Side-chain recognition between a nanobody and a peptidyl-prolyl cis-trans isomerase

The starting design is a nanobody that sits against a peptidyl-prolyl cis-trans isomerase, with its CDR3 loop in an aromatic pocket and its CDR2 loop along the rim. All structures and binding effects described here are computed, not measured.

The target sequence is: MATTTPSGLQIDDVQTGSGAEAKAGRSVQVHYTGWLHDPKAPNGRGQKFDSSKDRNDPFEFSLGAGMVIRGWDEGVQGMKEGGVRVLTIPAELGYGARGAGGVIPPNATLVFEVELLKA

The starting nanobody is: QVQLQESGGGLVQAGGSLRLSCTASGRSVSEYTIGWFRQAPGKDREFVAAISRVDDSTDNAGSVKGRFTISRDNAKNTVYLQMNSLKPEDTAVYYCAASKFFYALLEGQYKYWGQGTQVTVSS

Computed backbone of the complex, before any changes:
């Protein structure tokens, strides 16, 4: 069951991990797939714009450090290794009214499936 | 580890053009979102332009939109910043930087940085 945080981030723990917990200030490694949110699409997953799995290239970042969008810095905290979360990220926690590139339109809600590989 | 080296800076008169190069070594430039930032004396470093690793789409700061164009040449392992219609306020040290994130518009999202190249636009 998905929950919504005070910031408006929706978090659905699809699978709870059993290993180390992702905490701000630590380096974490994830696999992810990202879609534009589309309420007409199955599970809200519209156009896919990136996946680390397609490249077999896990993504490593410093959690809570602003190296990623705010929805990730908030939404990955508390995951445990082996866990999978689906994050539905409102534009304020993503790319806002600006959007990004040619794919992320202004005010876009984003959906990510994130698997924590190492915390 | 990717290493980045800027080149192509120099002195140019207002209204002129200059092309900066950001050459990568150690890794392919295609693995990264590449951004250009600039820092004028006494000011914070600011975003100029970026090209995304996932689709080569580009983003420009409003102050350079329509004048600067970022592009990628994977065969030369190089990203270019073409700067046209240069103004004295474009005077700065220009840095290229690399991020593994798919669309990176903020300085903090970039982990690897070049040493910078000076651009001076005379009036």
């Amino acid at each position: 069951m998905a929950t919504t945080t005070p910031s408006g981030l929706q978090i659905d723990d699809v699978q709870t991990g059993s290993g180390a917990e992702a905490k701000a200030g630590r380096s974490v490694q994830v696999h992810y797939t990202g879609w534009l949110h589309d309420p007409k699409a199955p599970n809200g997953r519209g156009q896919k714009f990136d996946s680390s799995k397609d490249r077999n290239d896990p993504f490593e970042f410093s959690l809570g450090a602003g190296m990623v969008i705010r929805g990730w810095d908030e939404g990955v905290q508390g995951m445990k290794e082996g866990g999978v979360r689906v994050l539905t990220i409102p534009a304020e926690l993503g790319y806002g009214a600006r959007g990004a590139g040619g794919v992320i339109p202004p005010n876009a809600t984003l959906v990510f499936e994130v698997e924590l590989l190492k915390a | 580890q990717v290493q980045l080296q800027e080149s192509g800076g120099g002195l140019v008169q207002a209204g002129g053009s200059l092309r900066l190069s950001c050459t990568a070594s150690g890794r392919s430039v295609s693995e990264y979102t590449i951004g250009w930032f600039r820092q004028a004396p006494g000011k914070d470093r600011e975003f100029v332009a970026a090209i995304s690793r996932v689709d080569d789409s580009t983003d420009n700061a409003g102050s350079v939109k329509g004048r600067f164009t970022i592009s990628r040449d994977n065969a030369k392992n190089t990203v270019y910043l073409q700067m046209n219609s240069l103004k004295p306020e474009d005077t700065a040290v220009y840095y290229c930087a690399a991020s593994k994130f798919f669309y990176a518009l903020l300085e903090g999202q970039y982990k690897y940085w070049g040493q910078g190249t000076q651009v001076t636009v005379s009036s």

Residues are numbered sequentially along each chain, not by an antibody scheme. The binder's Phe101, Phe102 and Tyr103 occupy a site lined by target residues including Tyr32, Phe49, Phe59, Trp72 and Tyr95. Nearby, binder Lys100 forms a salt bridge with target Asp57. Each step makes a substitution in the best design so far, the incumbent, and is judged against it.

The first step, S57R in CDR2, is strongly disfavored by the calculation. The binder's serine rests against Gly101 in a target loop, whereas the arginine variant cannot be placed reliably on the target. So close to the target backbone, there may be too little room for a long, charged side chain.

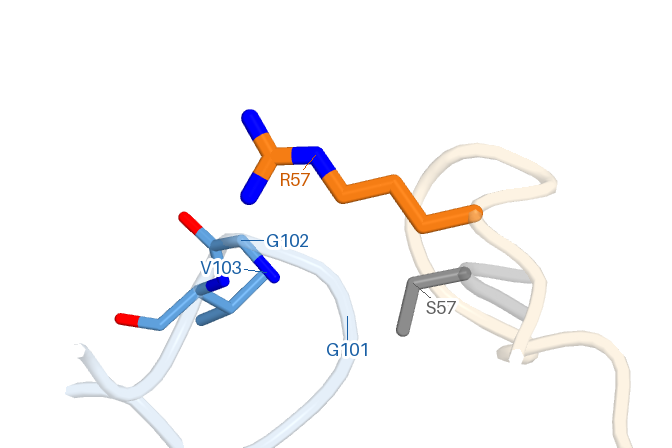
S57R beside target Gly101, Gly102 and Val103, with the old side chain in gray, the new one in orange and target residues in blue. Dashes in these pictures mark polar contacts in a single prediction; the text goes by what most predictions agree on, which may be fewer bonds.

D55G, also in CDR2, comes out behind in the prediction. The aspartate only grazes target Val103, and glycine keeps no lasting contact. Other contacts shift: binder Arg53 and Phe102 gain some, while binder Val54, Asp59 and Phe101 lose their packing against target Asp50, Ala100 and Ile69, respectively. The aspartate may therefore matter mainly for loop shape.

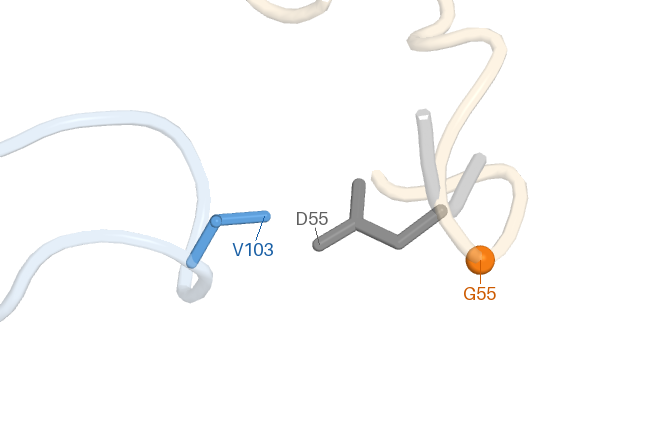
D55G near target Val103.

In CDR3, Y103L is predicted to be very harmful. The tyrosine lies among target Phe49, Tyr95, Ala100, Gly101 and Ile104, and its backbone hydrogen-bonds to Tyr95. With leucine, the modelled complex becomes uncertain, plausibly because a smaller, branched group cannot span the surface that the ring covers.

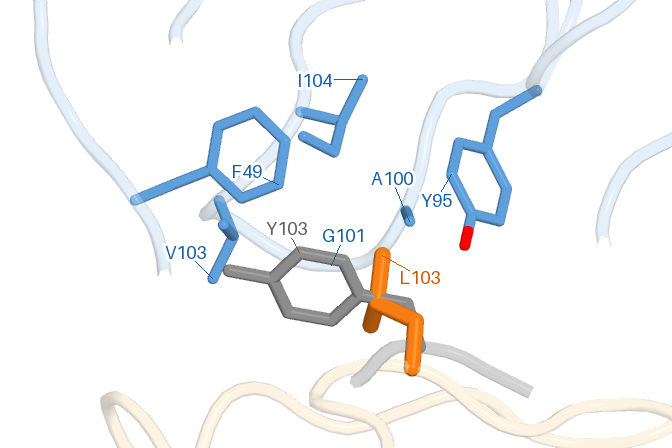
Y103L among target Phe49, Tyr95, Ala100, Gly101 and Ile104.

The substitution F102M falls far behind in the prediction. Phenylalanine nests among target Tyr32, Phe49, Trp72, Tyr95 and Phe112. Methionine gives up this cage and lies against target Asp50, making a backbone hydrogen bond there, while neighboring contacts rearrange. A flexible thioether appears to be a poor substitute for a ring surrounded by other rings.

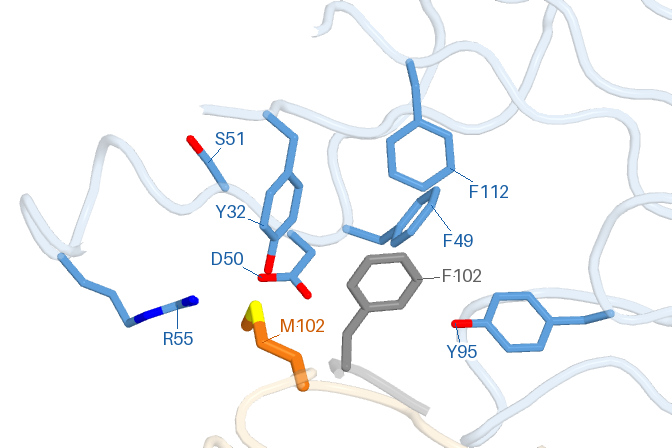
F102M with target Tyr32, Phe49, Asp50, Tyr95 and Phe112.

The calculation heavily disfavors D59Q in CDR2. The aspartate touches target Ala100 and hydrogen-bonds to the backbone of target Gly101, while the glutamine variant finds no trustworthy orientation. The longer, neutral side chain probably cannot reproduce the carboxylate's fit to this loop.

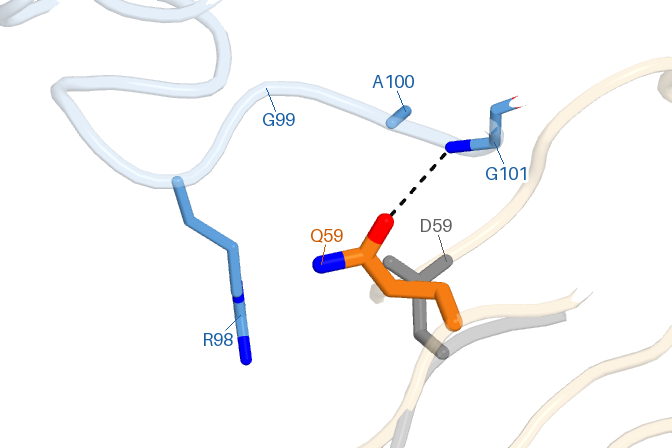
D59Q alongside the target loop from Arg98 to Gly101.

L106E in CDR3 is favored by the calculation and gives the new incumbent. Neither leucine nor glutamate holds a persistent contact with the target, so the contacts do not explain the gain. A charged group may simply suit an exposed position better. Glu106 is carried forward.

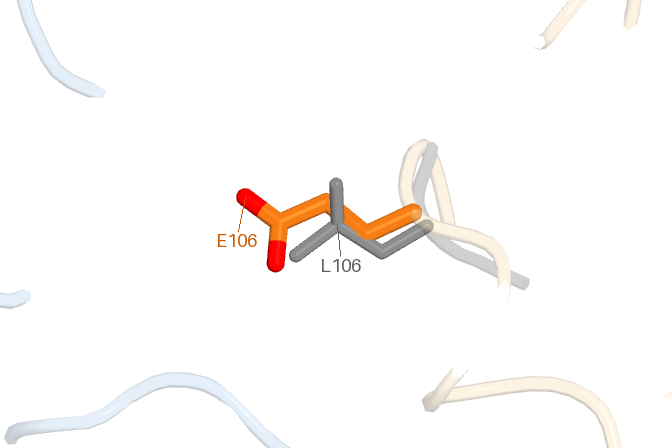
L106E, with no target residue close enough to be drawn.

V54R in CDR2 is predicted to be harmful. Valine leans on target Asp50. Arginine adds a salt bridge to that residue, touches target Phe49 and hydrogen-bonds to its backbone, but also approaches the positive charge of target Arg55. Repulsion and the cost of shedding water may outweigh the new bonds.

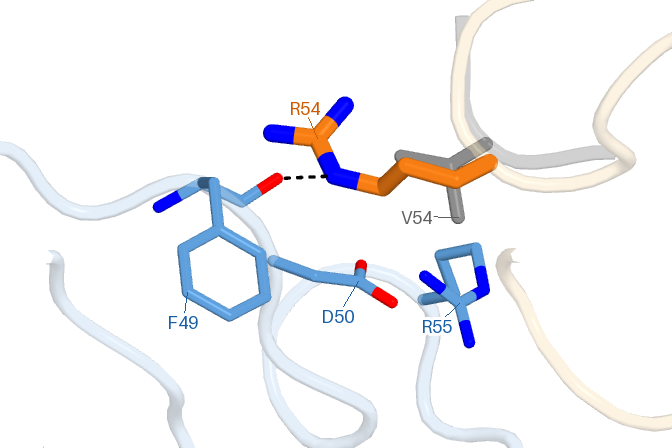
V54R with target Phe49, Asp50 and Arg55.

With Q109Y in CDR3, the prediction is essentially unchanged, and the incumbent keeps its glutamine. That residue meets target Met67, whereas tyrosine covers the target loop from Gly66 to Ile69. The broader contact is predicted to be harmless but brings no clear advantage.

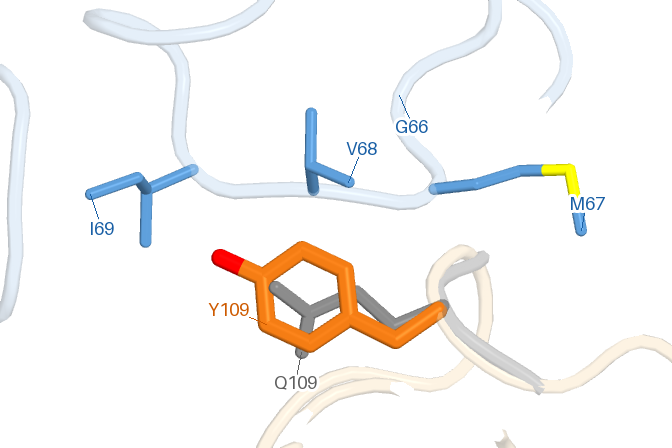
Q109Y beside target Gly66, Met67, Val68 and Ile69.

F101H comes out behind the incumbent in the prediction. The binder's phenylalanine lies against target Phe59, Val68, Ile69 and Trp72. Histidine retains the packing with Val68 alone and adds a hydrogen bond to the Ile69 backbone, which seems not to repay the lost nonpolar contact.

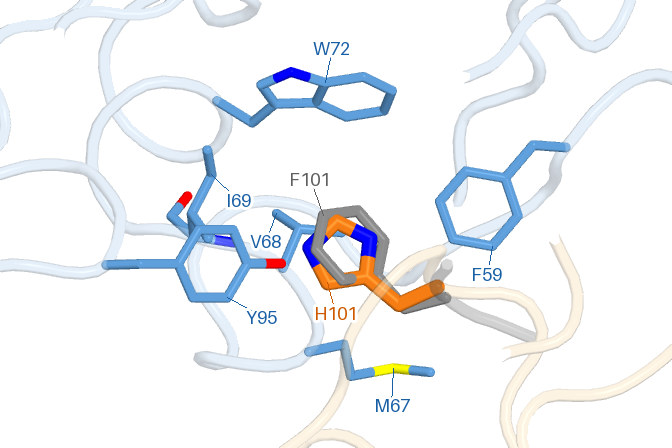
F101H among target Phe59, Val68, Ile69 and Trp72.

F102Y is strongly disfavored by the calculation. Although only a hydroxyl is added, the residue leaves the aromatic cage and, like methionine, settles against target Asp50 with a backbone hydrogen bond. The pocket apparently lacks either the room or a suitable partner for a polar tip.

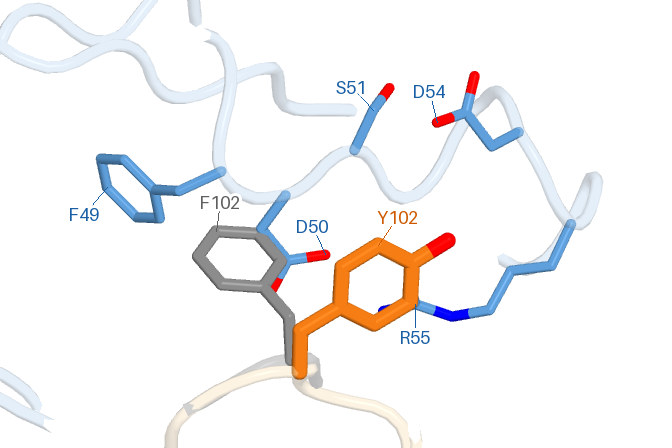
F102Y near target Phe49, Asp50, Ser51, Asp54 and Arg55, with the old binder laid onto the new pose.

At the same position, F102L is predicted to be very harmful. Leucine stays in the pocket, touching target Tyr32 and Phe112, but loses Phe49, Trp72 and Tyr95. Taken with methionine and tyrosine, this suggests that the pocket selects for a flat, wholly nonpolar ring and that hydrophobicity alone is insufficient.

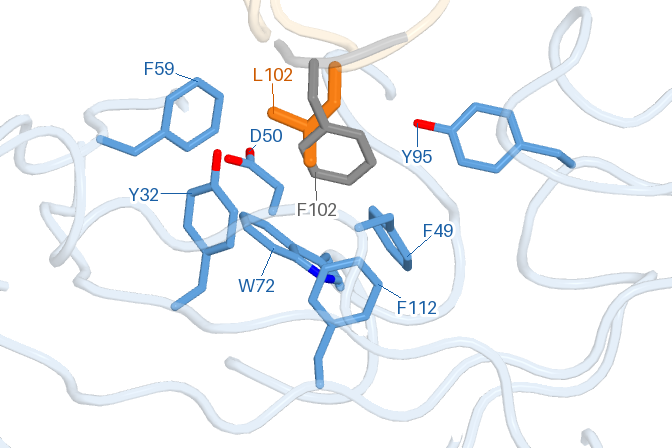
F102L with target Tyr32, Phe49, Trp72, Tyr95 and Phe112.

The prediction puts G108D, in CDR3, far behind. Glycine just brushes target Gly66 and Met67, and with aspartate the binder's placement is unreliable. Such light contacts offer little explanation, although a carboxylate held close to the backbone could disturb the binder's loop.

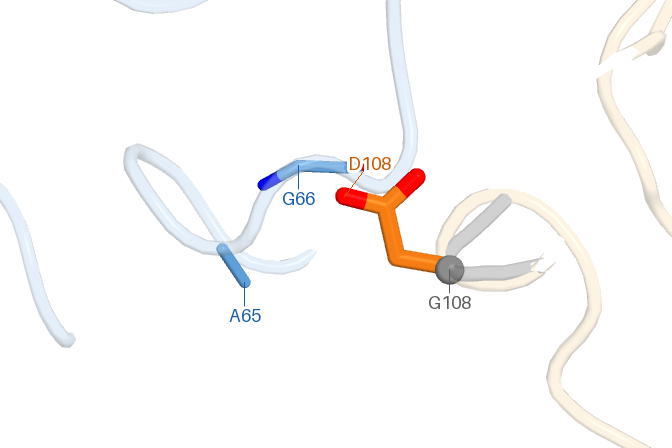
G108D near target Ala65 and Gly66, with the variant laid onto the earlier design's pose.

R53P in CDR2 is disfavored by a wide margin in the calculation. In the incumbent, the arginine forms a salt bridge with target Asp57 despite lying near the like charge of target Arg55. Proline makes no stable contact, and binder Phe102 also loses touch with target Tyr95. Both the missing ion pair and proline's backbone constraint may contribute.

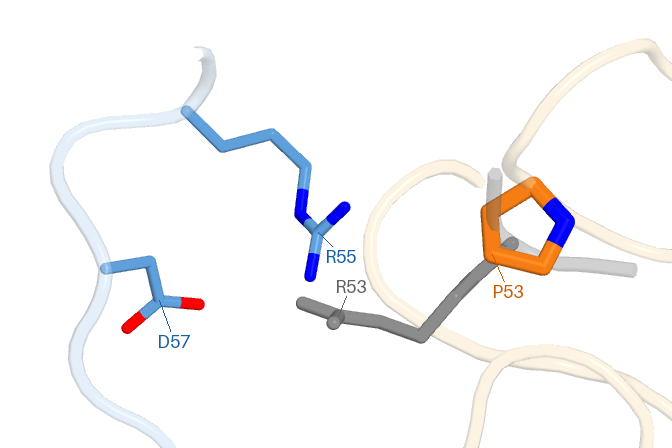
R53P with target Arg55 and Asp57.

F101Y comes out far behind in the prediction. Tyrosine keeps the phenylalanine's contacts with target Phe59, Val68, Ile69 and Trp72 and adds a hydrogen bond to the Ile69 backbone, so the contacts alone do not account for the drop. Since histidine makes a similar bond and also trails, burying a polar group here may cost more than the bond returns.

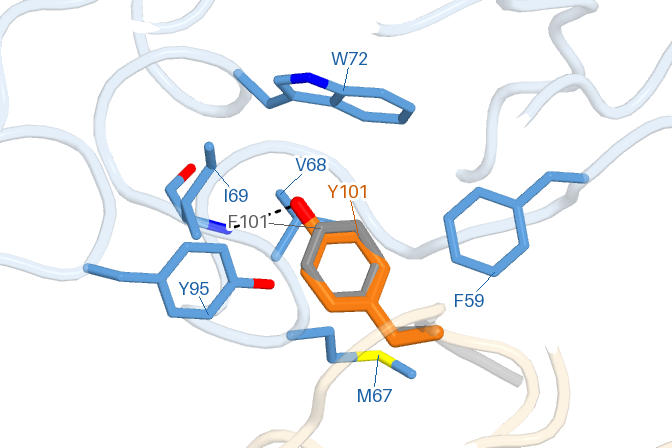
F101Y among target Phe59, Val68, Ile69 and Trp72.

G108E is predicted to be helpful and joins Glu106 in the incumbent. Like glycine, glutamate only skims target Gly66 and Met67, now along with Ala65, and no firm contact explains the gain. Given the result with aspartate, charge alone cannot be the reason. The extra methylene may let the carboxylate reach solvent without disturbing the loop.

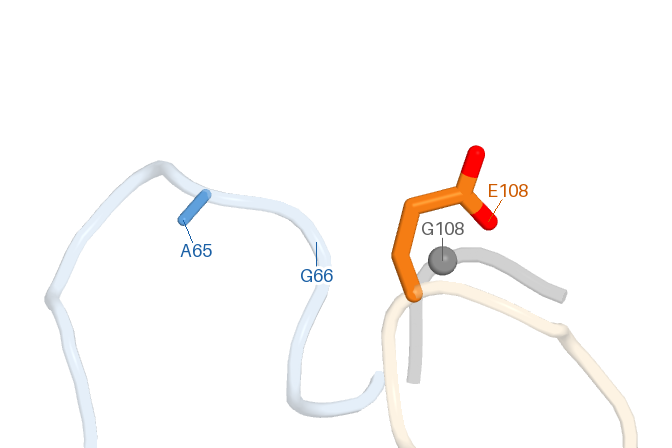
G108E near target Ala65 and Gly66.

The best design overall is L106E/G108E, which comes out far ahead of the start in the prediction and has a confidently modelled interface.

Its sequence is: QVQLQESGGGLVQAGGSLRLSCTASGRSVSEYTIGWFRQAPGKDREFVAAISRVDDSTDNAGSVKGRFTISRDNAKNTVYLQMNSLKPEDTAVYYCAASKFFYALEEEQYKYWGQGTQVTVSS

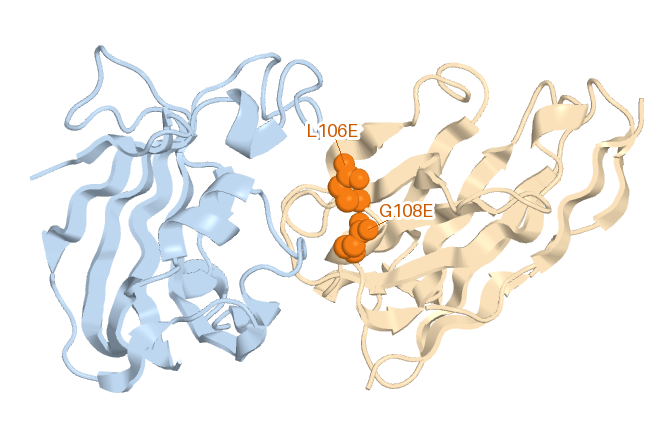
The whole final complex, with the target in pale blue, the binder in pale orange and the L106E/G108E side chains as orange spheres.

Against this target, the predictions favor a binder whose interface is carried by an aromatic CDR3: Phe101 on the nonpolar patch, Phe102 in the aromatic cage and Tyr103 reaching the adjoining loop. At the rim they favor the binder's compact Val54 and Ser57, Asp55 over glycine, Asp59 for its hydrogen bond to the target backbone, and Arg53, which joins Lys100 in pairing with target Asp57. The computed gains come from glutamate at the peripheral binder positions 106 and 108, while position 109 accepts glutamine or tyrosine. The predictions argue against smaller or more polar replacements in the aromatic core, longer side chains at 54, 57 and 59, proline at 53 and aspartate at 108. An added hydrogen bond or a broader contact is not in itself enough to improve predicted binding.